The target was an ArsR family transcriptional regulator from Chloroflexota.

Target sequence: MNDINFDSYEEETRYYKVLMHPLRLAILDLLRDGEQCVCHMEAVFGLRQAYISQQLMVLRSAGVVEVRRDGLNIYYRVTQPEIYRVIDAMRQLTQTAPATPFQPIVPCNCPNCEVTSPQPQS

Starting minibinder sequence: ESAREKFARLFMEYYKENMGLDVKEELVEEIISMGQLEEHIEQWKKYDPDIYNFMEANGLDFEEVINQ

Predicted starting complex, target first:
């Protein structure tokens, strides 16, 4: 007769740990409306790209985001949008609010920065 | 074992033990090769102290890693 198997609880705990980081939560908020490039994240957060990439590694390794490369640009998008239901429930429970809309603090030349600002028409 | 090899090993051990993630060594090497490793470690101190404390507790010499 075997004892209770904790493996599924340990795996569930690993998914909660993915959310237990302020920058990972901020990245997920930035990705709610579609994919974003790492350059844009650097411009918005004012943190080193390598550190942002470390946090993206965690999200990617947990299967929450995926990466798409287009030339020199590297894009991330959420592949498990159900994660937002967990995040939103926790925010309701704790009465916390996400950050105000993100705005770049330095110039960013990625195509998504071009989309998020007014563009002249030719 | 060089300081950068120890850094990579501890980095992978941290994520395996704390998150069950199998981090590839080549990704750690990319982080190291991006440069400005000192600023990266300072961001750990401020925003991610668990990995910083783990490496310190396991005897990593951050100055040696930075200067290697």
């Amino acid at each position: 007769m075997n004892d209770i198997n904790f493996d599924s609880y340990e795996e569930e705990t690993r998914y909660y740990k993915v959310l237990m980081h302020p920058l990972r939560l901020a990245i997920l908020d930035l990705l709610r409306d579609g994919e974003q490039c790492v350059c844009h994240m650097e411009a918005v957060f004012g943190l080193r790209q390598a550190y942002i990439s470390q946090q993206l590694m965690v999200l990617r390794s947990a299967g929450v985001v995926e990466v798409r490369r287009d030339g020199l640009n590297i894009y991330y998008r959420v592949t498990q949008p159900e994660i937002y239901r967990v995040i939103d429930a926790m925010r309701q429970l704790t009465q916390t609010a996400p950050a105000t809309p993100f705005q770049p603090i330095v110039p960013c030349n990625c195509p998504n920065c071009e989309v998020t600002s007014p563009q002249p028409q030719s | 074992e060089s300081a950068r090899e120890k850094f990579a090993r501890l980095f992978m051990e941290y994520y395996k033990e704390n998150m069950g993630l199998d981090v590839k060594e080549e990704l750690v090497e990319e982080i190291i090769s991006m440069g400005q490793l000192e600023e990266h470690i300072e961001q750990w101190k401020k925003y991610d102290p668990d990995i910083y404390n783990f490496m310190e507790a396991n005897g990593l010499d951050f100055e040696e890693v930075i200067n290697q």

All structures were computed rather than measured, so every effect on binding should be read as a prediction.

Round 1 tested L21R, which was predicted to be harmful. Leu21, in the loop after the binder's first helix, had rested against the target's Val58 and Ser61. With arginine there, the complex could not be modelled reliably, so the new contacts were uncertain. A charged side chain was probably a poor replacement for leucine beside a nonpolar valine. The starting design remained the running best.

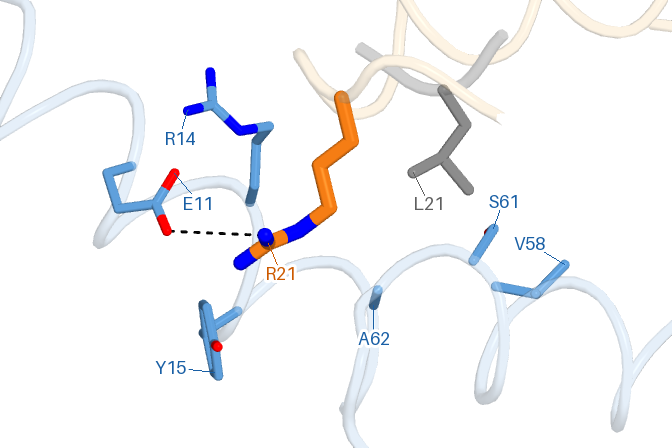
L21R, with the old side chain in gray, the new one in orange and target residues, including Arg14, Val58, Ser61 and Ala62, in blue. Dashes in these pictures mark polar contacts in a single prediction; only those that persist from model to model count as bonds in the text.

In round 2, Q36W was predicted to be harmless, though no improvement. Gln36, in the binder's third helix, had touched the target's Arg48 and hydrogen-bonded to it. Tryptophan kept the contact without the bond, which suggested that the bond contributed little or that the broad ring made up for it. Glutamine was retained.

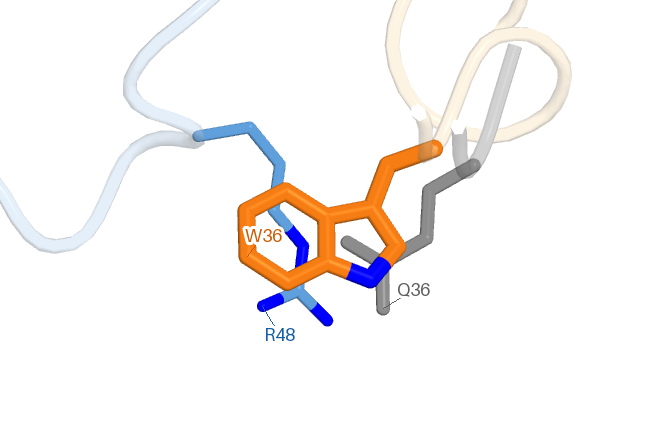
Q36W beside the target's Arg48.

The round 3 mutation, M34R, came out as harmful in the prediction. Met34, in the binder's second helix, had lain against the target's Ala50, whereas the arginine variant had no dependable placement on the target. Alanine's methyl group offers a charge nothing to pair with, so a nonpolar neighbor plausibly suited it better. The mutation was dropped.

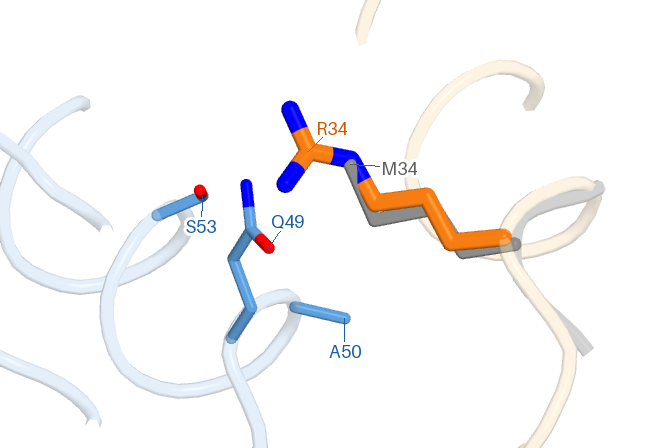
M34R near the target's Gln49, Ala50 and Ser53, with the variant laid onto the earlier design's pose.

E39D, in round 4, made no appreciable difference to predicted binding. Glu39, in the binder's third helix, had formed a salt bridge with the target's Arg48, and aspartate did the same. The long, flexible arginine could apparently reach an acid that was one carbon shorter. The running best kept glutamate.

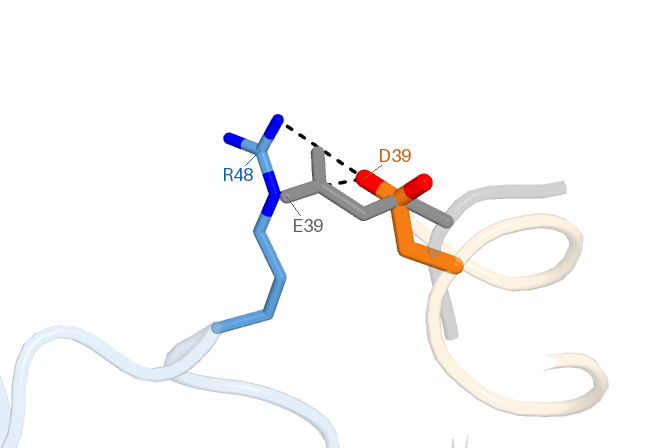
E39D next to the target's Arg48.

Round 5 brought V23R, and its predicted effect was harmful. The binder's loop residue Val23 had been in contact with the target's Met57. No trustworthy binding arrangement emerged for the variant, leaving only the inference that a long, charged side chain fitted badly where a compact, nonpolar one had met the methionine. Valine stayed.

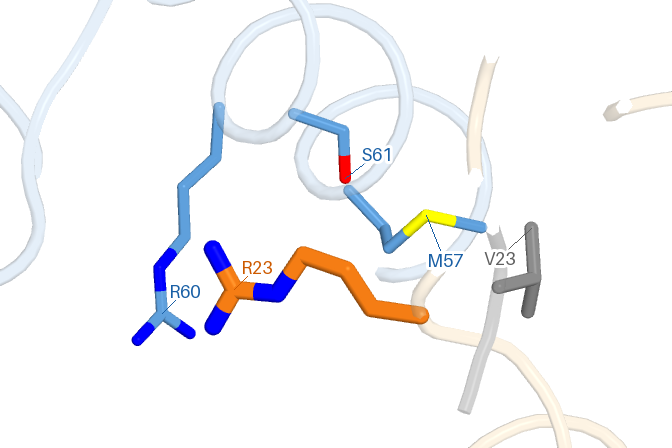
V23R with the target's Met57, Arg60 and Ser61.

Round 6 combined F11M and E30F, and the pair was predicted to be very helpful. In the binder's first helix, Phe11 had touched the target's Gln54 and Met57, while Met11 touched only Met57 in this model. Position 30, in the second helix, had no consistent target contact as either glutamate or phenylalanine.

The new contacts appeared elsewhere. The binder's Val28 and Ile31 both reached the target's Met57, and Ile31 also met its Ser53, although binder Gln36 lost the hydrogen bond to target Arg48. The second helix may have settled closer to the target, but neither mutation was tested alone, so the credit could not be divided. Both were carried into the new running best.

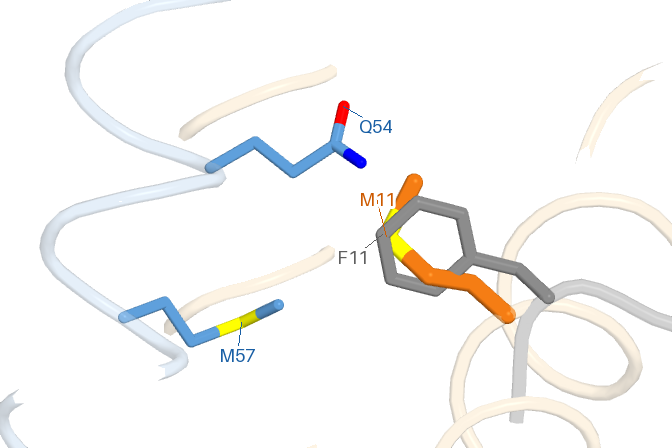
F11M beside the target's Gln54 and Met57.

In round 7, the prediction for L27D was helpful. Leu27, in the binder's second helix, had leaned on the target's Met57. Aspartate preserved that contact and added a salt bridge to the target's Arg60. The binder's Lys24 also ended up near that arginine, an unfavorable meeting of like charges that the new bridge seemed to outweigh. An acid can replace a nonpolar residue to advantage when an opposite charge borders the patch. This variant became the running best.

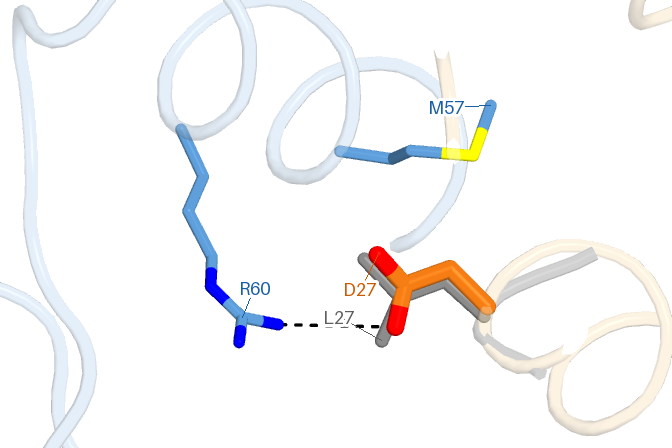
L27D with the target's Met57 and Arg60.

Round 8 repeated E39D on the updated design, where it was again predicted to be neutral. Here the binder's Glu39 had touched the target's Arg48 without a salt bridge. Aspartate formed one, while binder Gln43 lost contact with target Leu47. An extra modelled salt bridge thus did not guarantee a better design, and the mutation was not kept.

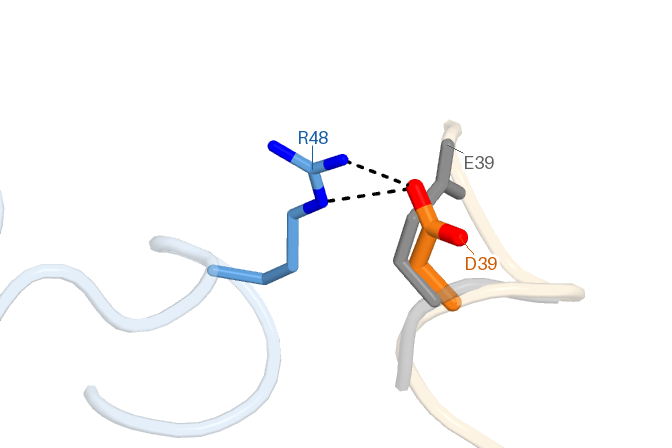
E39D and the neighboring target residue Arg48.

Q43Y followed in round 9 and was predicted to be neither helpful nor harmful. Gln43, in the binder's third helix, had lain against the target's Leu47, Arg48 and Tyr51 and hydrogen-bonded to the Arg48 backbone. Tyrosine reproduced all of this, so its ring seemed to add little. Nearby, binder Tyr47 parted from target Leu47, and binder Asp48 lost its hydrogen bond to target Gln55. The running best was unchanged.

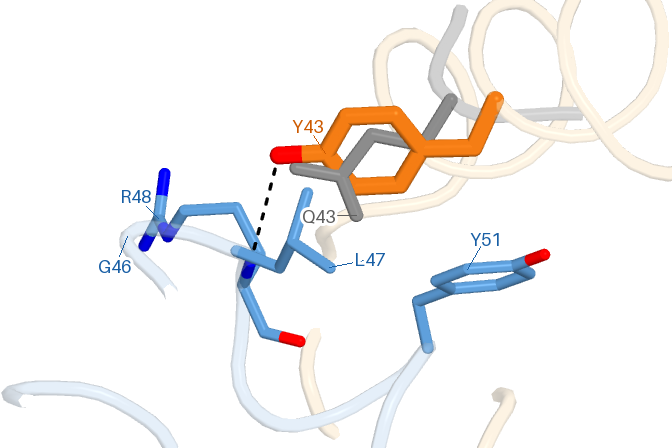
Q43Y among the target's Gly46, Leu47, Arg48 and Tyr51.

Round 10 introduced V23Y, which was predicted to be very harmful. The binder's Val23 had touched only Met57 on the target, while tyrosine also reached Val58 and hydrogen-bonded to the Gln54 backbone. Around it, however, the binder's Tyr15 and Val28 lost the target's Met57, and its Ile31 lost the target's Ala50, even as its Phe30 picked up Met57. The bulky ring probably displaced its neighbors. Together with the arginine result, this pointed to limited room at position 23, and valine was retained.

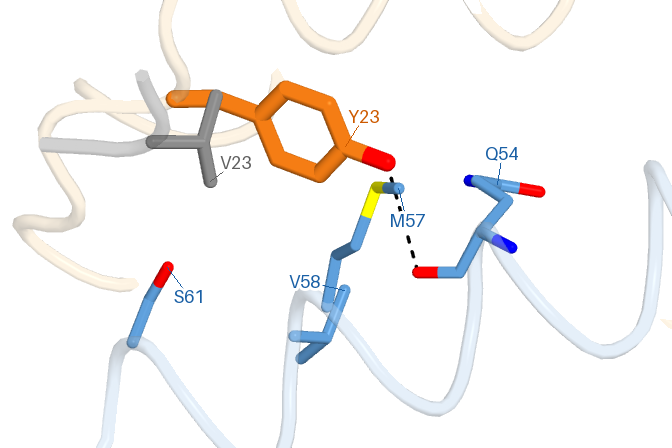
V23Y with the target's Gln54, Met57, Val58 and Ser61.

Y15L and W44S came together in round 11, with a harmful predicted result. Tyr15, in the binder's first helix, had hydrogen-bonded to the target's Gln54 and lain across Gln54, Met57 and Val58, of which leucine reached only Val58. Trp44, in the binder's third helix, had covered the target's Tyr51 and Gln54 and hydrogen-bonded to the latter, whereas serine hardly reached either. Both mutations removed contact around target Gln54, so either or both could have been responsible. Neither was kept.

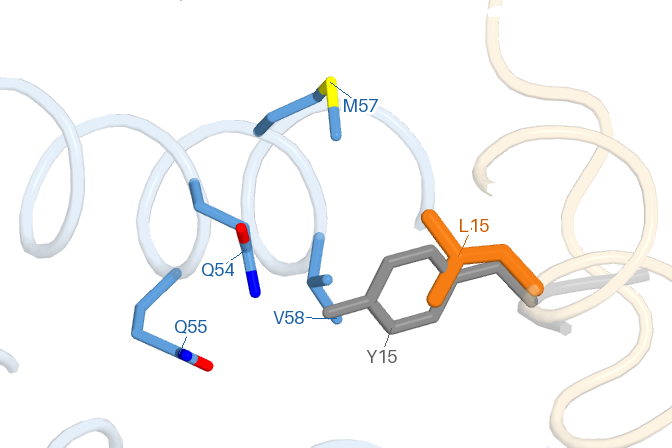
Y15L near the target's Gln54, Gln55, Met57 and Val58.

In round 12, D22K was predicted to be harmless but brought no gain. This binder loop position only grazed the target's Ser61, whether it held aspartate or lysine, which probably explained why even a reversal of charge was tolerated. The binder's Leu21 lost contact with the target's Val58 at no evident cost. Aspartate remained in the running best.

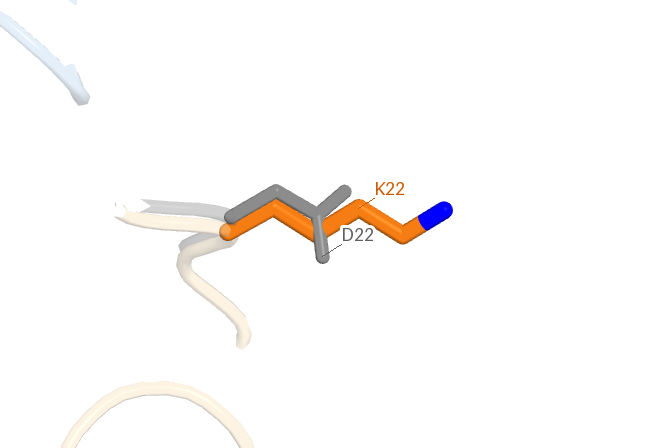
D22K, with no target residue close enough to be drawn.

A very harmful effect was predicted for D48Y in round 13. Asp48, in the loop after the binder's third helix, had hydrogen-bonded to the target's His21, Tyr51 and Gln55. Tyrosine touched those residues and Gln54, but its hydrogen bonds went to the target's Arg24 and Gln55. Farther away, the binder's Gly20 and Leu21 gained contact with target Arg14, while its Val28 and Ile31 lost target Met57 and Ala50, respectively. The small carboxylate seemed well matched to this polar site, and fitting a ring there may have shifted the whole binder. The mutation was discarded.

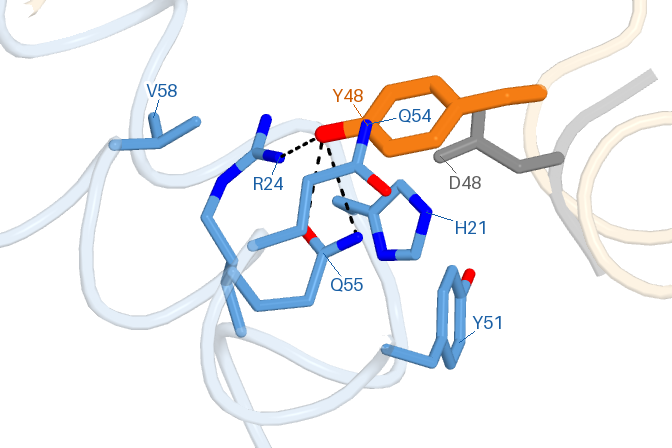
D48Y among target residues including His21, Arg24, Tyr51, Gln54 and Gln55.

Round 14 tested Y15K, also predicted to be very harmful. Lysine kept only the contact with the target's Val58, giving up Met57 and both the contact and the hydrogen bond with Gln54. The binder's Ile31 and His40 also came away from target Ala50, and its Asp48 lost the bond to target Gln55. Like leucine before it, lysine apparently could not supply tyrosine's combination of a broad ring and a well-placed hydroxyl. The binder kept Tyr15.

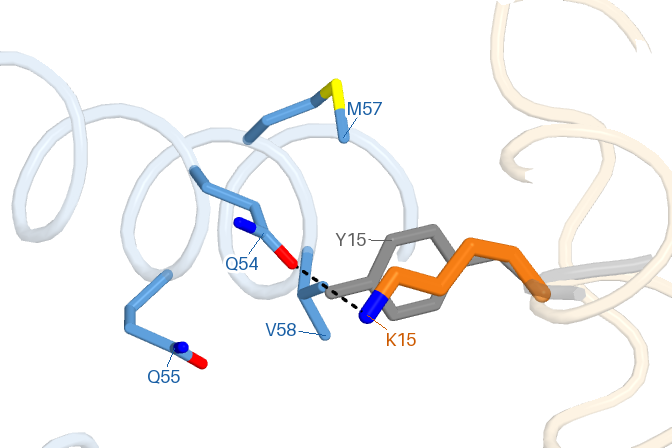
Y15K beside the target's Gln54, Gln55, Met57 and Val58.

W44I, in round 15, was predicted to be helpful. Isoleucine stayed against the target's Tyr51 and Gln54 but could not make tryptophan's hydrogen bond to Gln54, and the binder's His40 also lost some contact with that residue. These losses did not explain the improvement. A medium-sized nonpolar side chain may simply have fitted more easily, while still covering a surface that serine had scarcely reached. The mutation joined the running best.

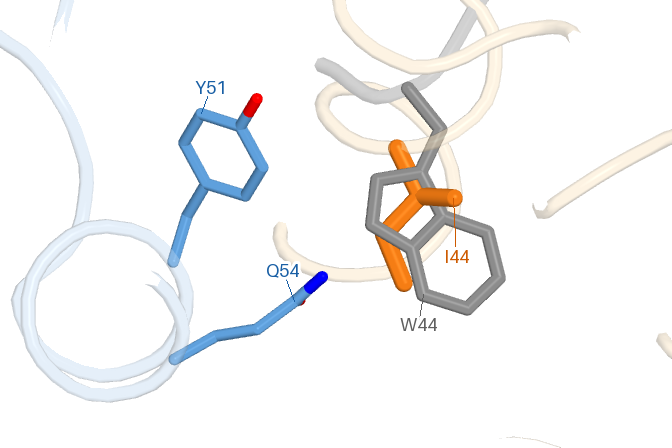
W44I with the target's Tyr51 and Gln54.

In round 16, Y47S left predicted binding about where it was. Tyr47, in the binder's third helix, had touched the target's Leu47 and Tyr51, and serine kept only Tyr51. The binder's Gln43 lost target Leu47 too, along with its bond to the Arg48 backbone, and binder Gln36 lost a bond to the backbone of target Gln49. These contacts appeared to carry little weight. The mutation was not adopted.

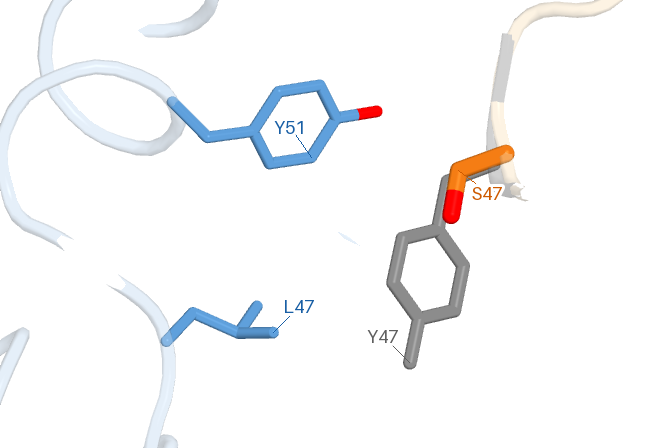
Y47S next to the target's Leu47 and Tyr51.

Round 17 paired R4K with Q43L, a combination predicted to be harmless, with no advantage. Position 4, in the binder's first helix, had no lasting target contact before or after. The binder's Leu43 still met the target's Leu47 and Tyr51 but no longer touched or hydrogen-bonded to Arg48. The binder's Met11 and Tyr47 lost target Met57 and Leu47, respectively, and its Asp48 lost the bond to target Gln55. The remaining contacts seemed sufficient, but neither mutation was carried forward.

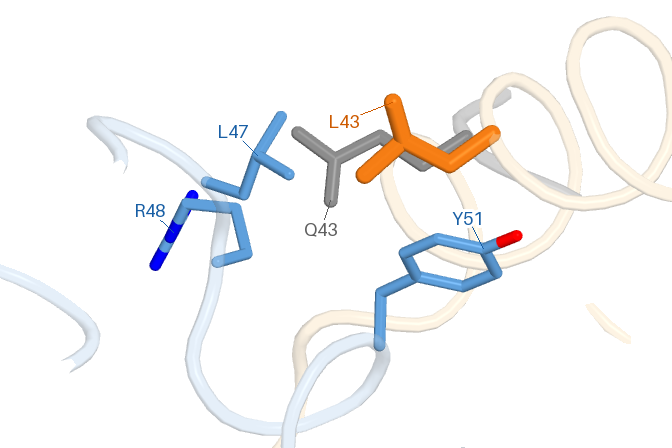
Q43L with the target's Leu47, Arg48 and Tyr51.

For N18F and Q36G in round 18, the prediction was neutral. Position 18, in the binder's first helix, hydrogen-bonded to the target's Lys17 through its backbone, so the bond survived the change of side chain. The binder's Gln36 had touched the target's Arg48 and Ala50 and bonded to the backbone of Gln49 and Ala50, whereas glycine only brushed Arg48.

New hydrogen bonds from the backbone of binder Met34 and Gly35 to target Arg48 may have compensated. They came alongside the loss of binder Glu39's salt bridge to that arginine and of the contacts from binder Met11 and Met19 to target Met57 and Val58, respectively. The running best stood.

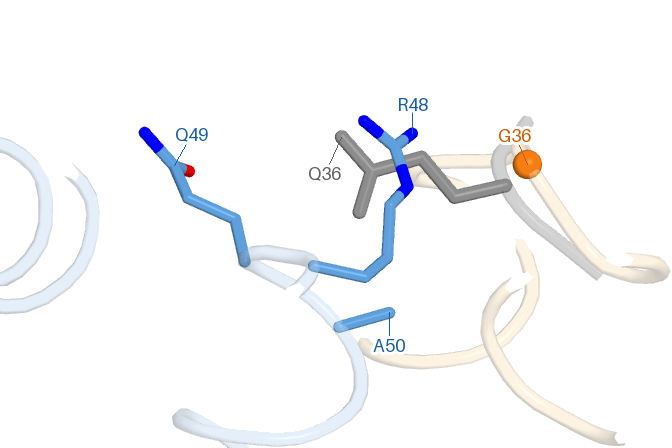
Q36G near the target's Arg48, Gln49 and Ala50.

Round 19 tested Q43L alone, and it was predicted to be harmless, again without benefit. Leucine held on to the target's Leu47 and Tyr51 and gave up Arg48, while binder Tyr47 slipped off target Leu47. Glutamine, tyrosine and leucine had all performed similarly at binder position 43, suggesting that its hydrogen bond to the target backbone was dispensable. Glutamine was kept.

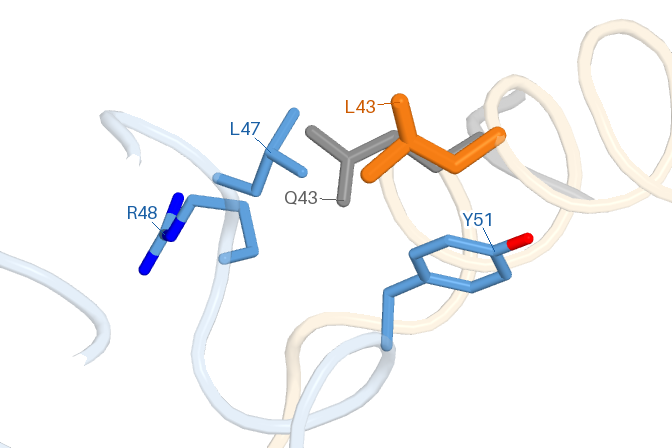
Q43L beside the target's Leu47, Arg48 and Tyr51.

The best design overall was the round 15 variant, carrying F11M, L27D, E30F and W44I. It was predicted to bind far better than the starting design, and its interface was modelled with confidence.

Final sequence: ESAREKFARLMMEYYKENMGLDVKEEDVEFIISMGQLEEHIEQIKKYDPDIYNFMEANGLDFEEVINQ

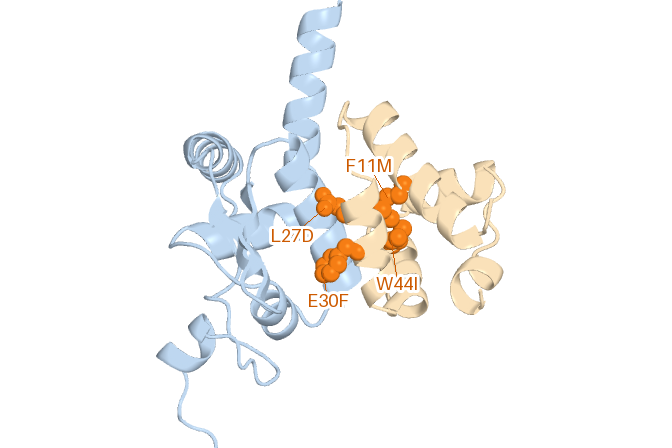
The whole final complex, with the target in pale blue, the binder in pale orange and the side chains that differ from the start as orange spheres.

The predictions favored a binder that covered the target helix running from Gln49 to Ala62 with well-fitted, mostly nonpolar side chains. The binder's Met11, Val23, Val28 and Ile31 gathered around the target's Met57, with compact valine preferred at position 23. Leucine at binder position 21 and methionine at 34 covered opposite ends of that helix, and Met11 and Phe30 were supported only as a pair. At binder position 44, a medium-sized nonpolar residue did better than tryptophan against the target's Tyr51 and Gln54.

Among the binder's polar residues, the predictions favored Tyr15, which hydrogen-bonded to the target's Gln54 while covering Met57 and Val58. They also favored a short acid at position 48, facing the target's His21, Tyr51 and Gln55, and another at position 27, paired with its Arg60. Binder positions 4, 18, 22, 36, 39, 43 and 47 tolerated the mutations tried, without gaining from them.

The changes to avoid, according to the predictions, were arginine at binder positions 21, 23 and 34, a bulky ring at 23 or 48, and loss of the tyrosine at 15. New contacts at a mutated residue were a poor guide on their own, since the fit of the surrounding interface appeared to matter more.